# Reading side chains at a minibinder's interface with dihydroneopterin aldolase

The target is dihydroneopterin aldolase from Bacteroidota, possibly a single domain of it: MLTVHLKAIRCIAHHGIFTEEKILGNEYEVDIYIQCTTKTGIIQHLSETIDYATVYQLLQERMKKPTPLLETIASDFSYMILQHFPLANSIRFSIHKMHPPIEGLVGQVGVIFELDRSQLNH

The starting design is a 70-residue minibinder: MTVAEALARLARMFDAAERAGSAGEQRRLVRETYQFAYRAYEELPEEDKPEFKAGFIELLREFYEWKARQ

A model of the two together, with the target as the first chain:
């Protein structure tokens, strides 16, 4: 069993429901963990794993689409990854808004979404 | 506050974040910079908002380009 991960991905995007954050944007941190099936033995070829460069490209494209809810991003990206990579058995997706426009809050807000291939209903 | 004054203050806030003595202090200063930017955008006259947005985006880009080089 192999887990491919992209950790602490920082990007600027225009998600959210408040006017100022949609216009000026915010900084987001994303963590992605993809569990996949591997052959017995040493993994030597890209076809035997998940290409994290492709995962990053897909994330960049998703983050270009302003979205009101982080839950929507987390869920629809997770479905897309499992559909795009047949080797992927599960995904854990975490996204945090780094500077939430909430008075008095010192910290971040975000969501974690988990999806297993059995939930795709083929 | 004029759009020029707001952008000048943003520039100083990003500059202070560059000079922060620790990663934790830098994160705090960047958070304060976003908080100021959101309030300034809300308070500025509608005709000034496009200029403020453009200036903020440029300052933010310069900051993260600087940070990537560290």
């Amino acid at each position: 069993m192999l887990t491919v991960h992209l950790k602490a991905i920082r990007c600027i995007a225009h998600h959210g429901i408040f006017t100022e954050e949609k216009i000026l944007g915010n900084e987001y941190e994303v963590d992605i963990y993809i569990q996949c099936t591997t052959k017995t033995g040493i993994i030597q070829h890209l076809s035997e794993t998940i290409d994290y460069a492709t995962v990053y490209q897909l994330l960049q494209e998703r983050m270009k689409k302003p979205t009101p809810l982080l839950e929507t991003i987390a869920s629809d990206f997770s479905y897309m990854i499992l559909q795009h990579f047949p080797l992927a058995n599960s995904i854990r997706f975490s996204i945090h808004k780094m500077h939430p426009p909430i008075e008095g809050l010192v910290g971040q807000v975000g969501v974690i979404f988990e999806l297993d291939r059995s939930q795709l209903n083929h | 506050m004029t759009v020029a004054e707001a952008l000048a203050r943003l520039a100083r806030m990003f500059d202070a974040a560059e000079r922060a003595g620790s990663a934790g202090e830098q994160r705090r200063l960047v958070r304060e910079t976003y908080q100021f930017a959101y309030r300034a955008y809300e308070e500025l006259p509608e005709e000034d908002k496009p200029e403020f947005k453009a200036g903020f985006i440029e300052l933010l880009r310069e900051f993260y380009e600087w940070k990537a080089r560290q």

The site on the target combines a helical stretch bearing acidic E20 and E21 and hydrophobic I23 and L24, strand residues including I12, N26 and E27, and a loop running from M98 to I102. The binder faces it with its second and third helices.

All structures and outcomes described here are computed predictions, and none comes from an experiment. Each variant makes one substitution in the running best, which at first is the starting design.

## 1. Y38R

Relative to the running best, Y38R makes the design a poorer predicted binder. The binder's Y38, on helix 2, lies against target E20, E21, L24 and P101, and hydrogen-bonds to N26 and the backbone of G25. The arginine variant cannot be placed reliably. A positive charge near the glutamates apparently does not make up for losing the tyrosine.

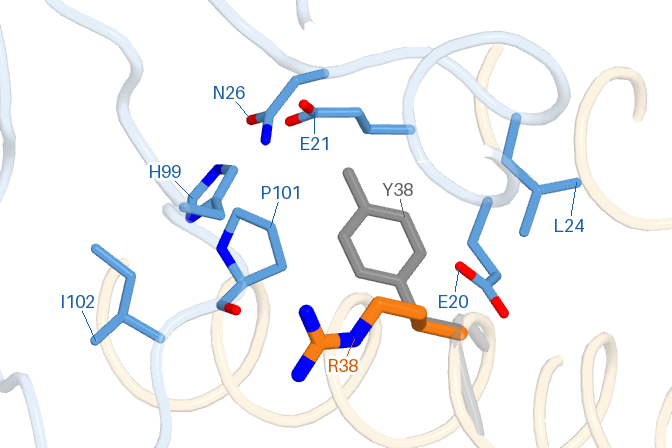
Y38R overlaid on the earlier design's pose, with the old side chain gray, the new one orange, and target residues including E20, E21, L24 and P101 blue. Only one of the repeated predictions is pictured each time, with dashes for its possible hydrogen bonds; some don't hold up in repeat predictions, and the text doesn't count them.

## 2. Y34N

Checked in silico, Y34N looks like a large downgrade. The binder's Y34, also on helix 2, rests against target N26 and H99. No dependable pose emerges with asparagine, which is probably too small to cover the same surface.

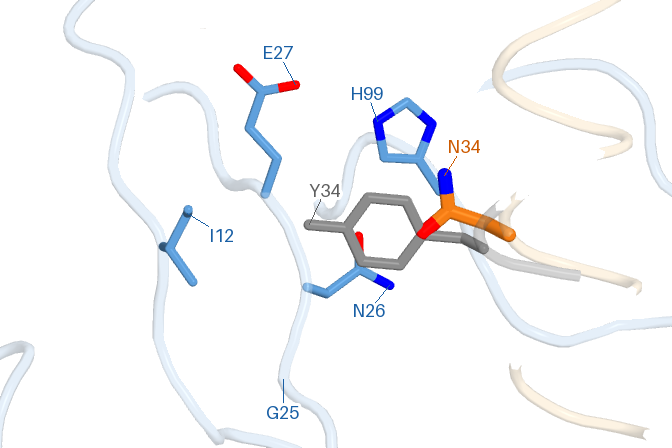
Y34N beside target I12, N26, E27 and H99.

## 3. Y38N

Predicted binding after Y38N is worse than that of the running best. The new contacts are uncertain. Asparagine can form hydrogen bonds, but it likely lacks the length to reach target G25 and N26 while also covering L24 and P101.

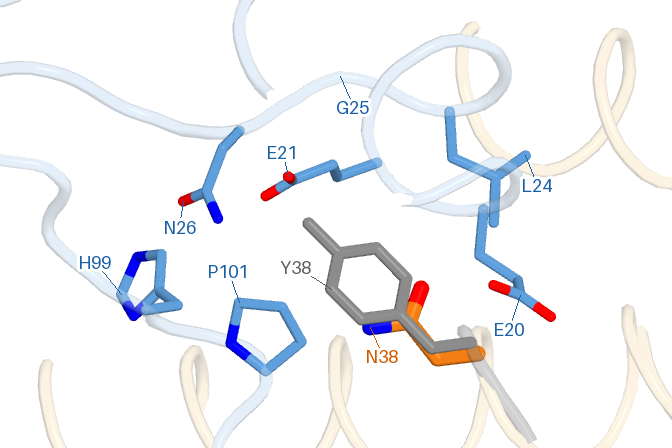
Y38N overlaid on the earlier pose, with target L24, G25, N26 and P101.

## 4. F56Q

The F56Q substitution severely compromises predicted affinity. The binder's F56, on helix 3, meets target L24 in a hydrophobic contact. The variant has no trustworthy placement, but a polar amide is plausibly a poor substitute for a phenyl ring against leucine.

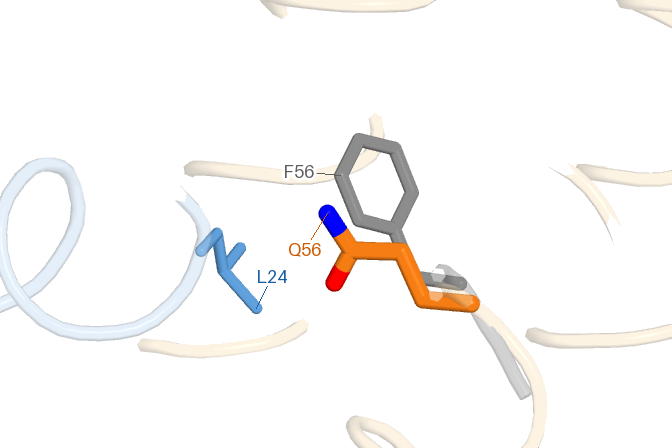
F56Q overlaid on the earlier pose, with target L24.

## 5. R31M

Applied to the running best, R31M is predicted to disfavor binding. The binder's R31, on helix 2, only grazes target H99 and V106, and the methionine variant's position is unresolved. Such marginal contacts do not explain the loss.

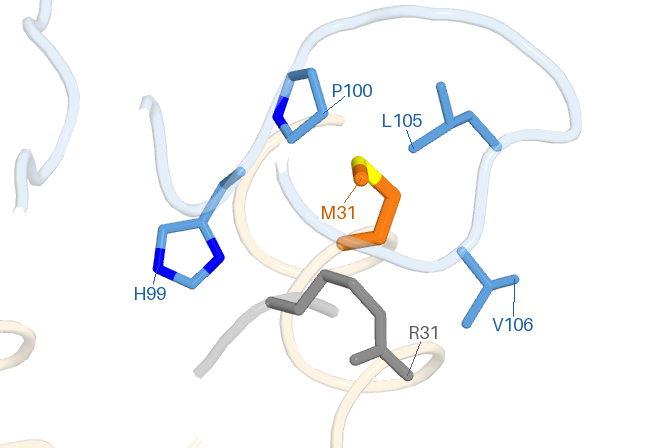
R31M near target H99, P100, L105 and V106.

## 6. Y41N

For the Y41N variant, computed affinity falls relative to the running best. The binder's Y41, on helix 2, spreads across E20, I23 and L24 of the target helix. Asparagine yields no convincing pose, presumably because it offers that patch much less nonpolar surface.

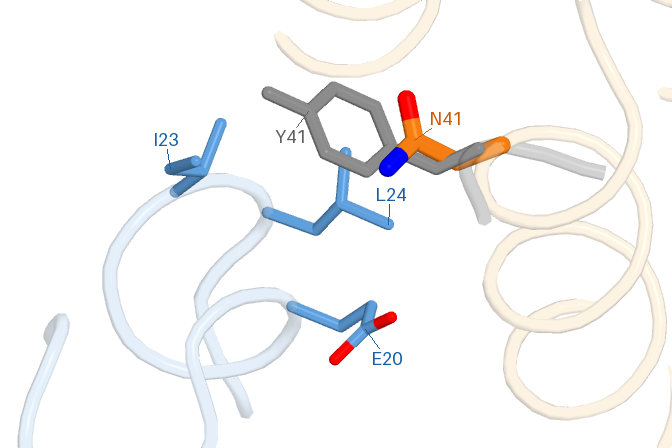
Y41N facing target E20, I23 and L24.

## 7. A37Y

Compared with the running best, A37Y gives a far poorer predicted binder. The binder's A37, on helix 2, just brushes target L24, and the tyrosine variant cannot be positioned with confidence. A light contact need not mean spare room: binder Y38, Y41 and F56 already surround that leucine, so another ring may crowd them.

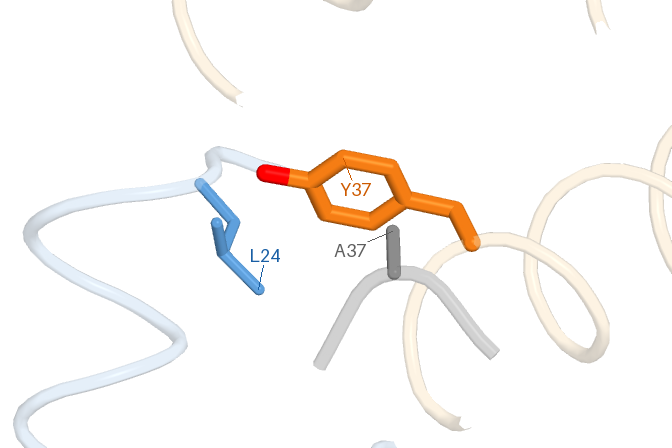
A37Y next to target L24.

## 8. A37M

In silico, A37M looks like a downgrade. How methionine would alter alanine's faint contact with target L24 remains unclear. The penalty is milder than with tyrosine, which would fit a cramped space that accepts a flexible chain less badly than a rigid ring.

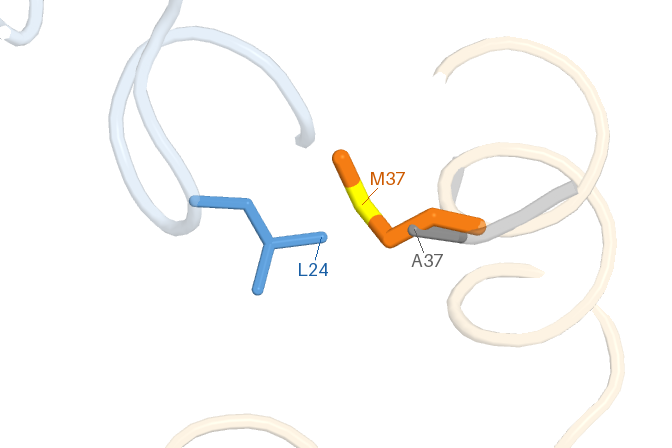
A37M next to target L24.

## 9. Y38H

Modelled binding after Y38H is weaker than that of the running best. Histidine keeps an aromatic ring and can hydrogen-bond, yet no reliable complex results. Its smaller ring probably cannot reproduce the reach of the tyrosine to target G25 and N26.

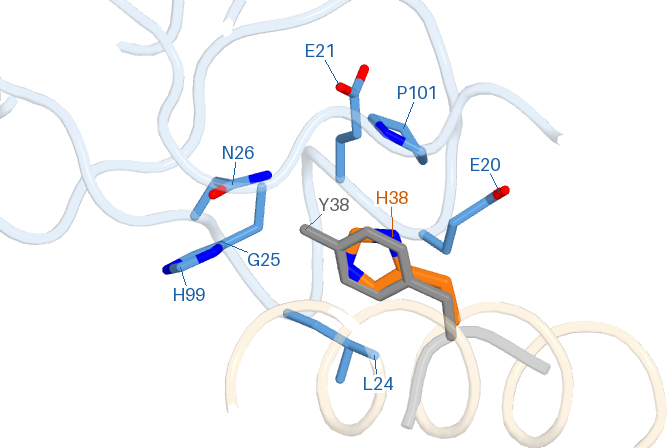
Y38H among target E20, L24, G25, N26 and P101.

## 10. R31A

The R31A substitution leaves predicted affinity about level. Arginine skims target H99 and V106, while alanine keeps only the light touch on H99. The long, charged side chain therefore seems to contribute little. The starting design remains the running best.

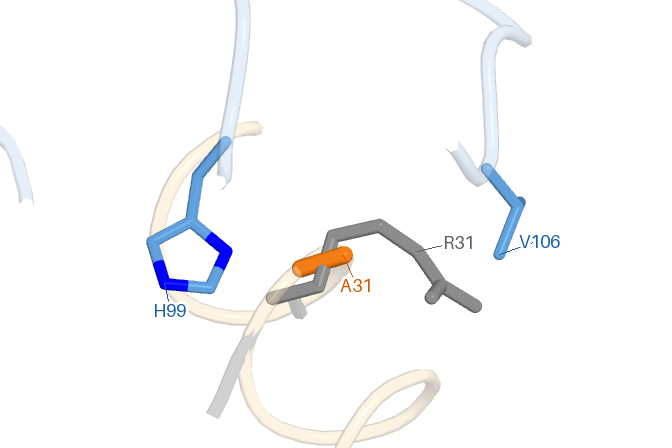
R31A near target H99 and V106.

## 11. Y41D

Introduced into the running best, Y41D strongly disfavors modelled binding. The ring that covers target E20, I23 and L24 is gone, and the variant's pose is uncertain. Aspartate is about the size of asparagine, so its heavier penalty may reflect a negative charge placed near target E20.

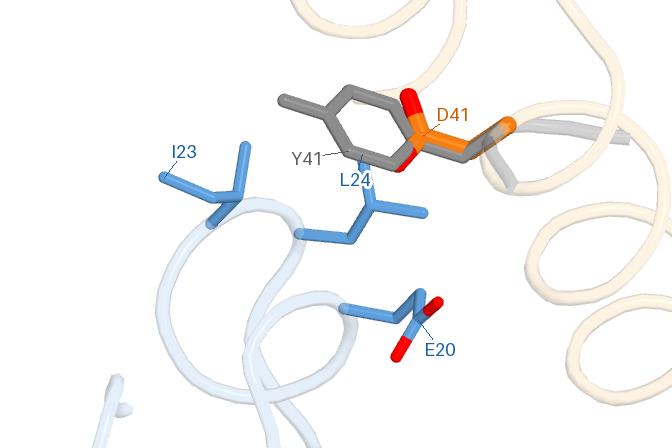
Y41D overlaid on the earlier pose, with target E20, I23 and L24.

## 12. Y34Q

For the Y34Q variant, expected affinity falls steeply relative to the running best. No credible arrangement replaces the tyrosine's packing against target N26 and H99. Glutamine is longer than asparagine but also fares very poorly, suggesting that the broad ring matters here.

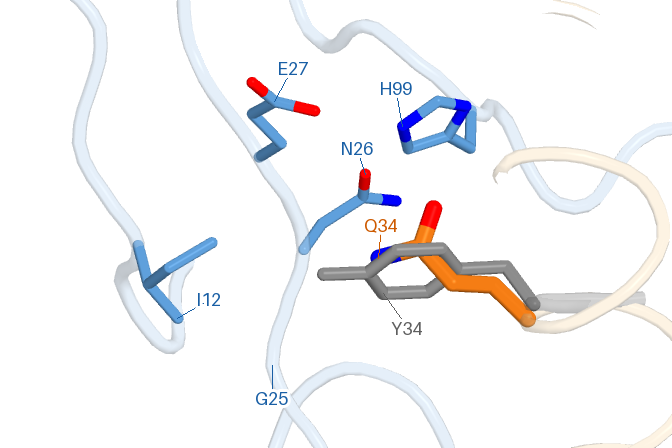
Y34Q overlaid on the earlier pose, with target I12, N26, E27 and H99.

## 13. E42R

Relative to the running best, E42R makes the design a better predicted binder. The binder's E42, on helix 2, presses against target E20, bringing negative charges together. Arginine keeps the packing and forms a salt bridge with that glutamate. Exchanging repulsion for attraction is the likely source of the gain, and E42R is carried forward.

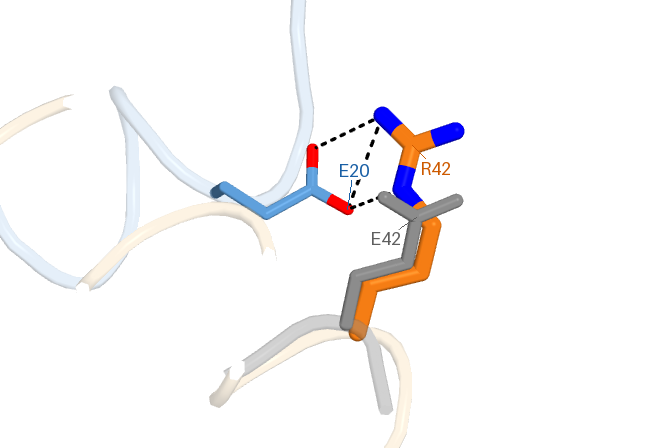
E42R facing target E20.

## 14. Y38R

Checked in silico with R42 now in the binder, Y38R looks like a downgrade. The binder's R38 contacts target E20 and P101 and hydrogen-bonds to the backbone of H99. It gives up tyrosine's packing against target E21 and L24 and the hydrogen bonds to G25 and N26.

The effect also spreads: binder Y41 and R42 stop packing against target E20, and binder K53 loses target L24. This suggests that the tyrosine helps seat its neighbors.

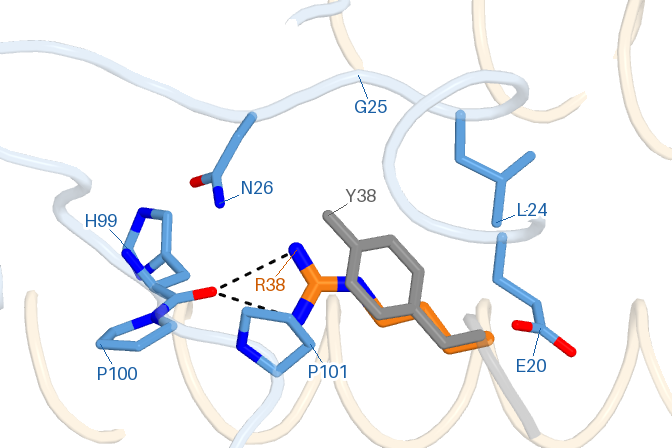
Y38R among target E20, L24, N26, H99 and P101.

## 15. Y38I

Predicted binding after Y38I is far worse than that of the running best. The variant's contacts cannot be assigned, but isoleucine's side chain has no way to hydrogen-bond to target G25 or N26. Hydrophobicity alone appears insufficient at this position.

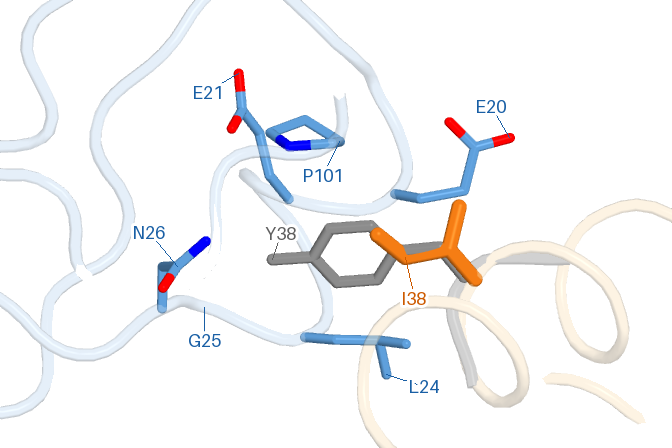
Y38I overlaid on the earlier pose, with target L24, G25, N26 and P101.

## 16. Y38A

The Y38A substitution sharply reduces computed affinity. No well-defined complex is obtained. A methyl group would be expected to leave a gap between the target helix and P101, as well as forfeiting tyrosine's hydrogen bonds. The running best still carries only E42R.

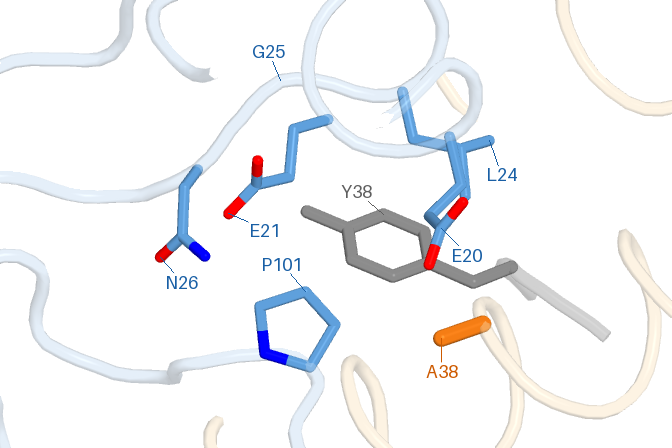
Y38A among target E20, E21, L24, N26 and P101.

## 17. L60Q

Applied to the running best, L60Q is predicted to favor binding. The binder's L60, on helix 3, sits against target I12. Glutamine preserves that contact and adds a hydrogen bond to the backbone of target L24, which leucine's side chain cannot make. Binder Y34 loses its packing against target N26, but the new bond seems to outweigh this. L60Q joins E42R in the running best.

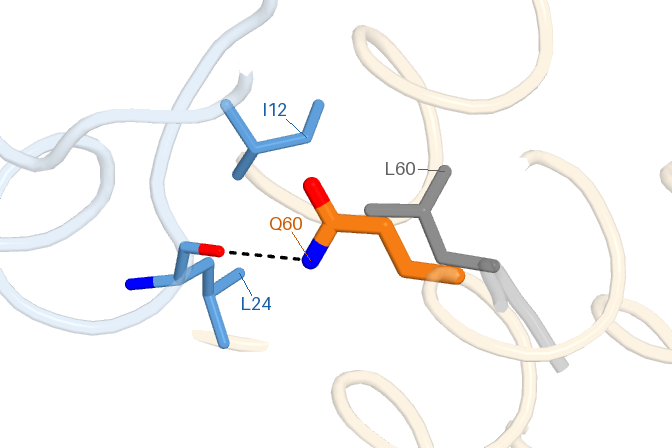
L60Q beside target I12 and L24.

## 18. R31S

For the R31S variant, predicted affinity rises relative to the running best. Where arginine only skirts target H99, V106 and G107, serine packs against H99 and hydrogen-bonds to it. Binder Y34 also regains its contact with target N26. Since alanine is neutral and methionine unfavorable in the starting design, the benefit probably comes from a hydroxyl on a short side chain, more than from removing arginine. R31S is kept.

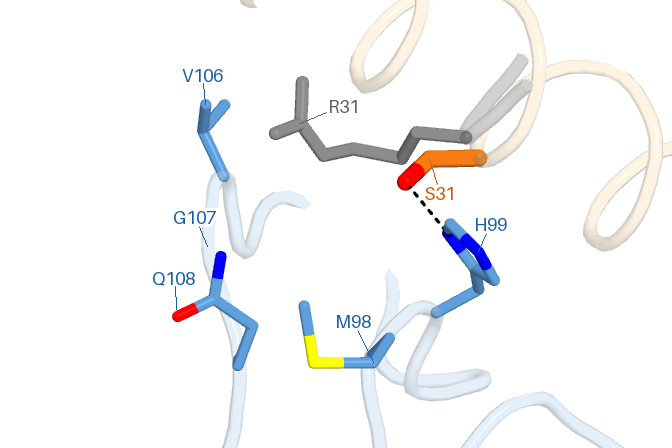
R31S near target M98, H99, V106 and G107.

## The resulting design

The best design overall combines R31S, E42R and L60Q, and is predicted to bind far better than the start, with a confidently modelled interface.

Its sequence is: MTVAEALARLARMFDAAERAGSAGEQRRLVSETYQFAYRAYRELPEEDKPEFKAGFIELQREFYEWKARQ

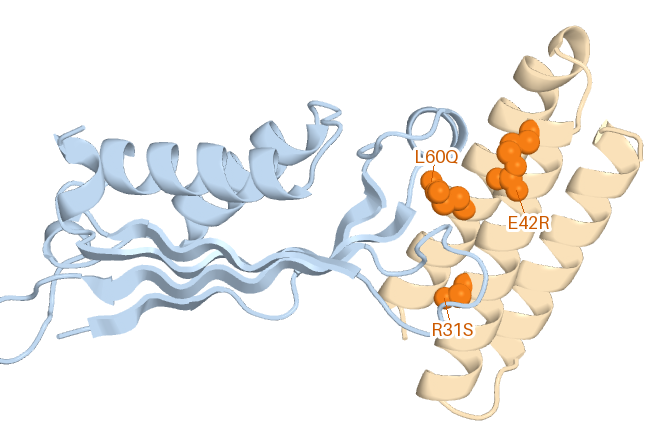
The whole final complex, with the target pale blue, the binder pale orange, and the side chains changed by R31S, E42R and L60Q as orange spheres.

## What this target wants from a binder

The predictions favor an aromatic core. Binder Y38 links the target helix to P101 while hydrogen-bonding to G25 and N26. Binder Y34 covers target N26 and H99, and binder Y41 and F56 close around target L24. Every replacement tried at these positions lowers predicted binding.

Around that core, they favor polar side chains with specific partners: a positive charge at binder position 42 for target E20, an amide at 60 for the backbone of target L24, and a small hydroxyl-bearing residue at 31 for target H99. Binder Q35 also hydrogen-bonds to the backbone of target P100, and binder Y64 and K67 engage target E27, although no variant tests these contacts.

On the binder, the predictions argue against acidic residues at 41 or 42, bulk at 37, methionine at 31, and trading away the tyrosines and phenylalanine of the core.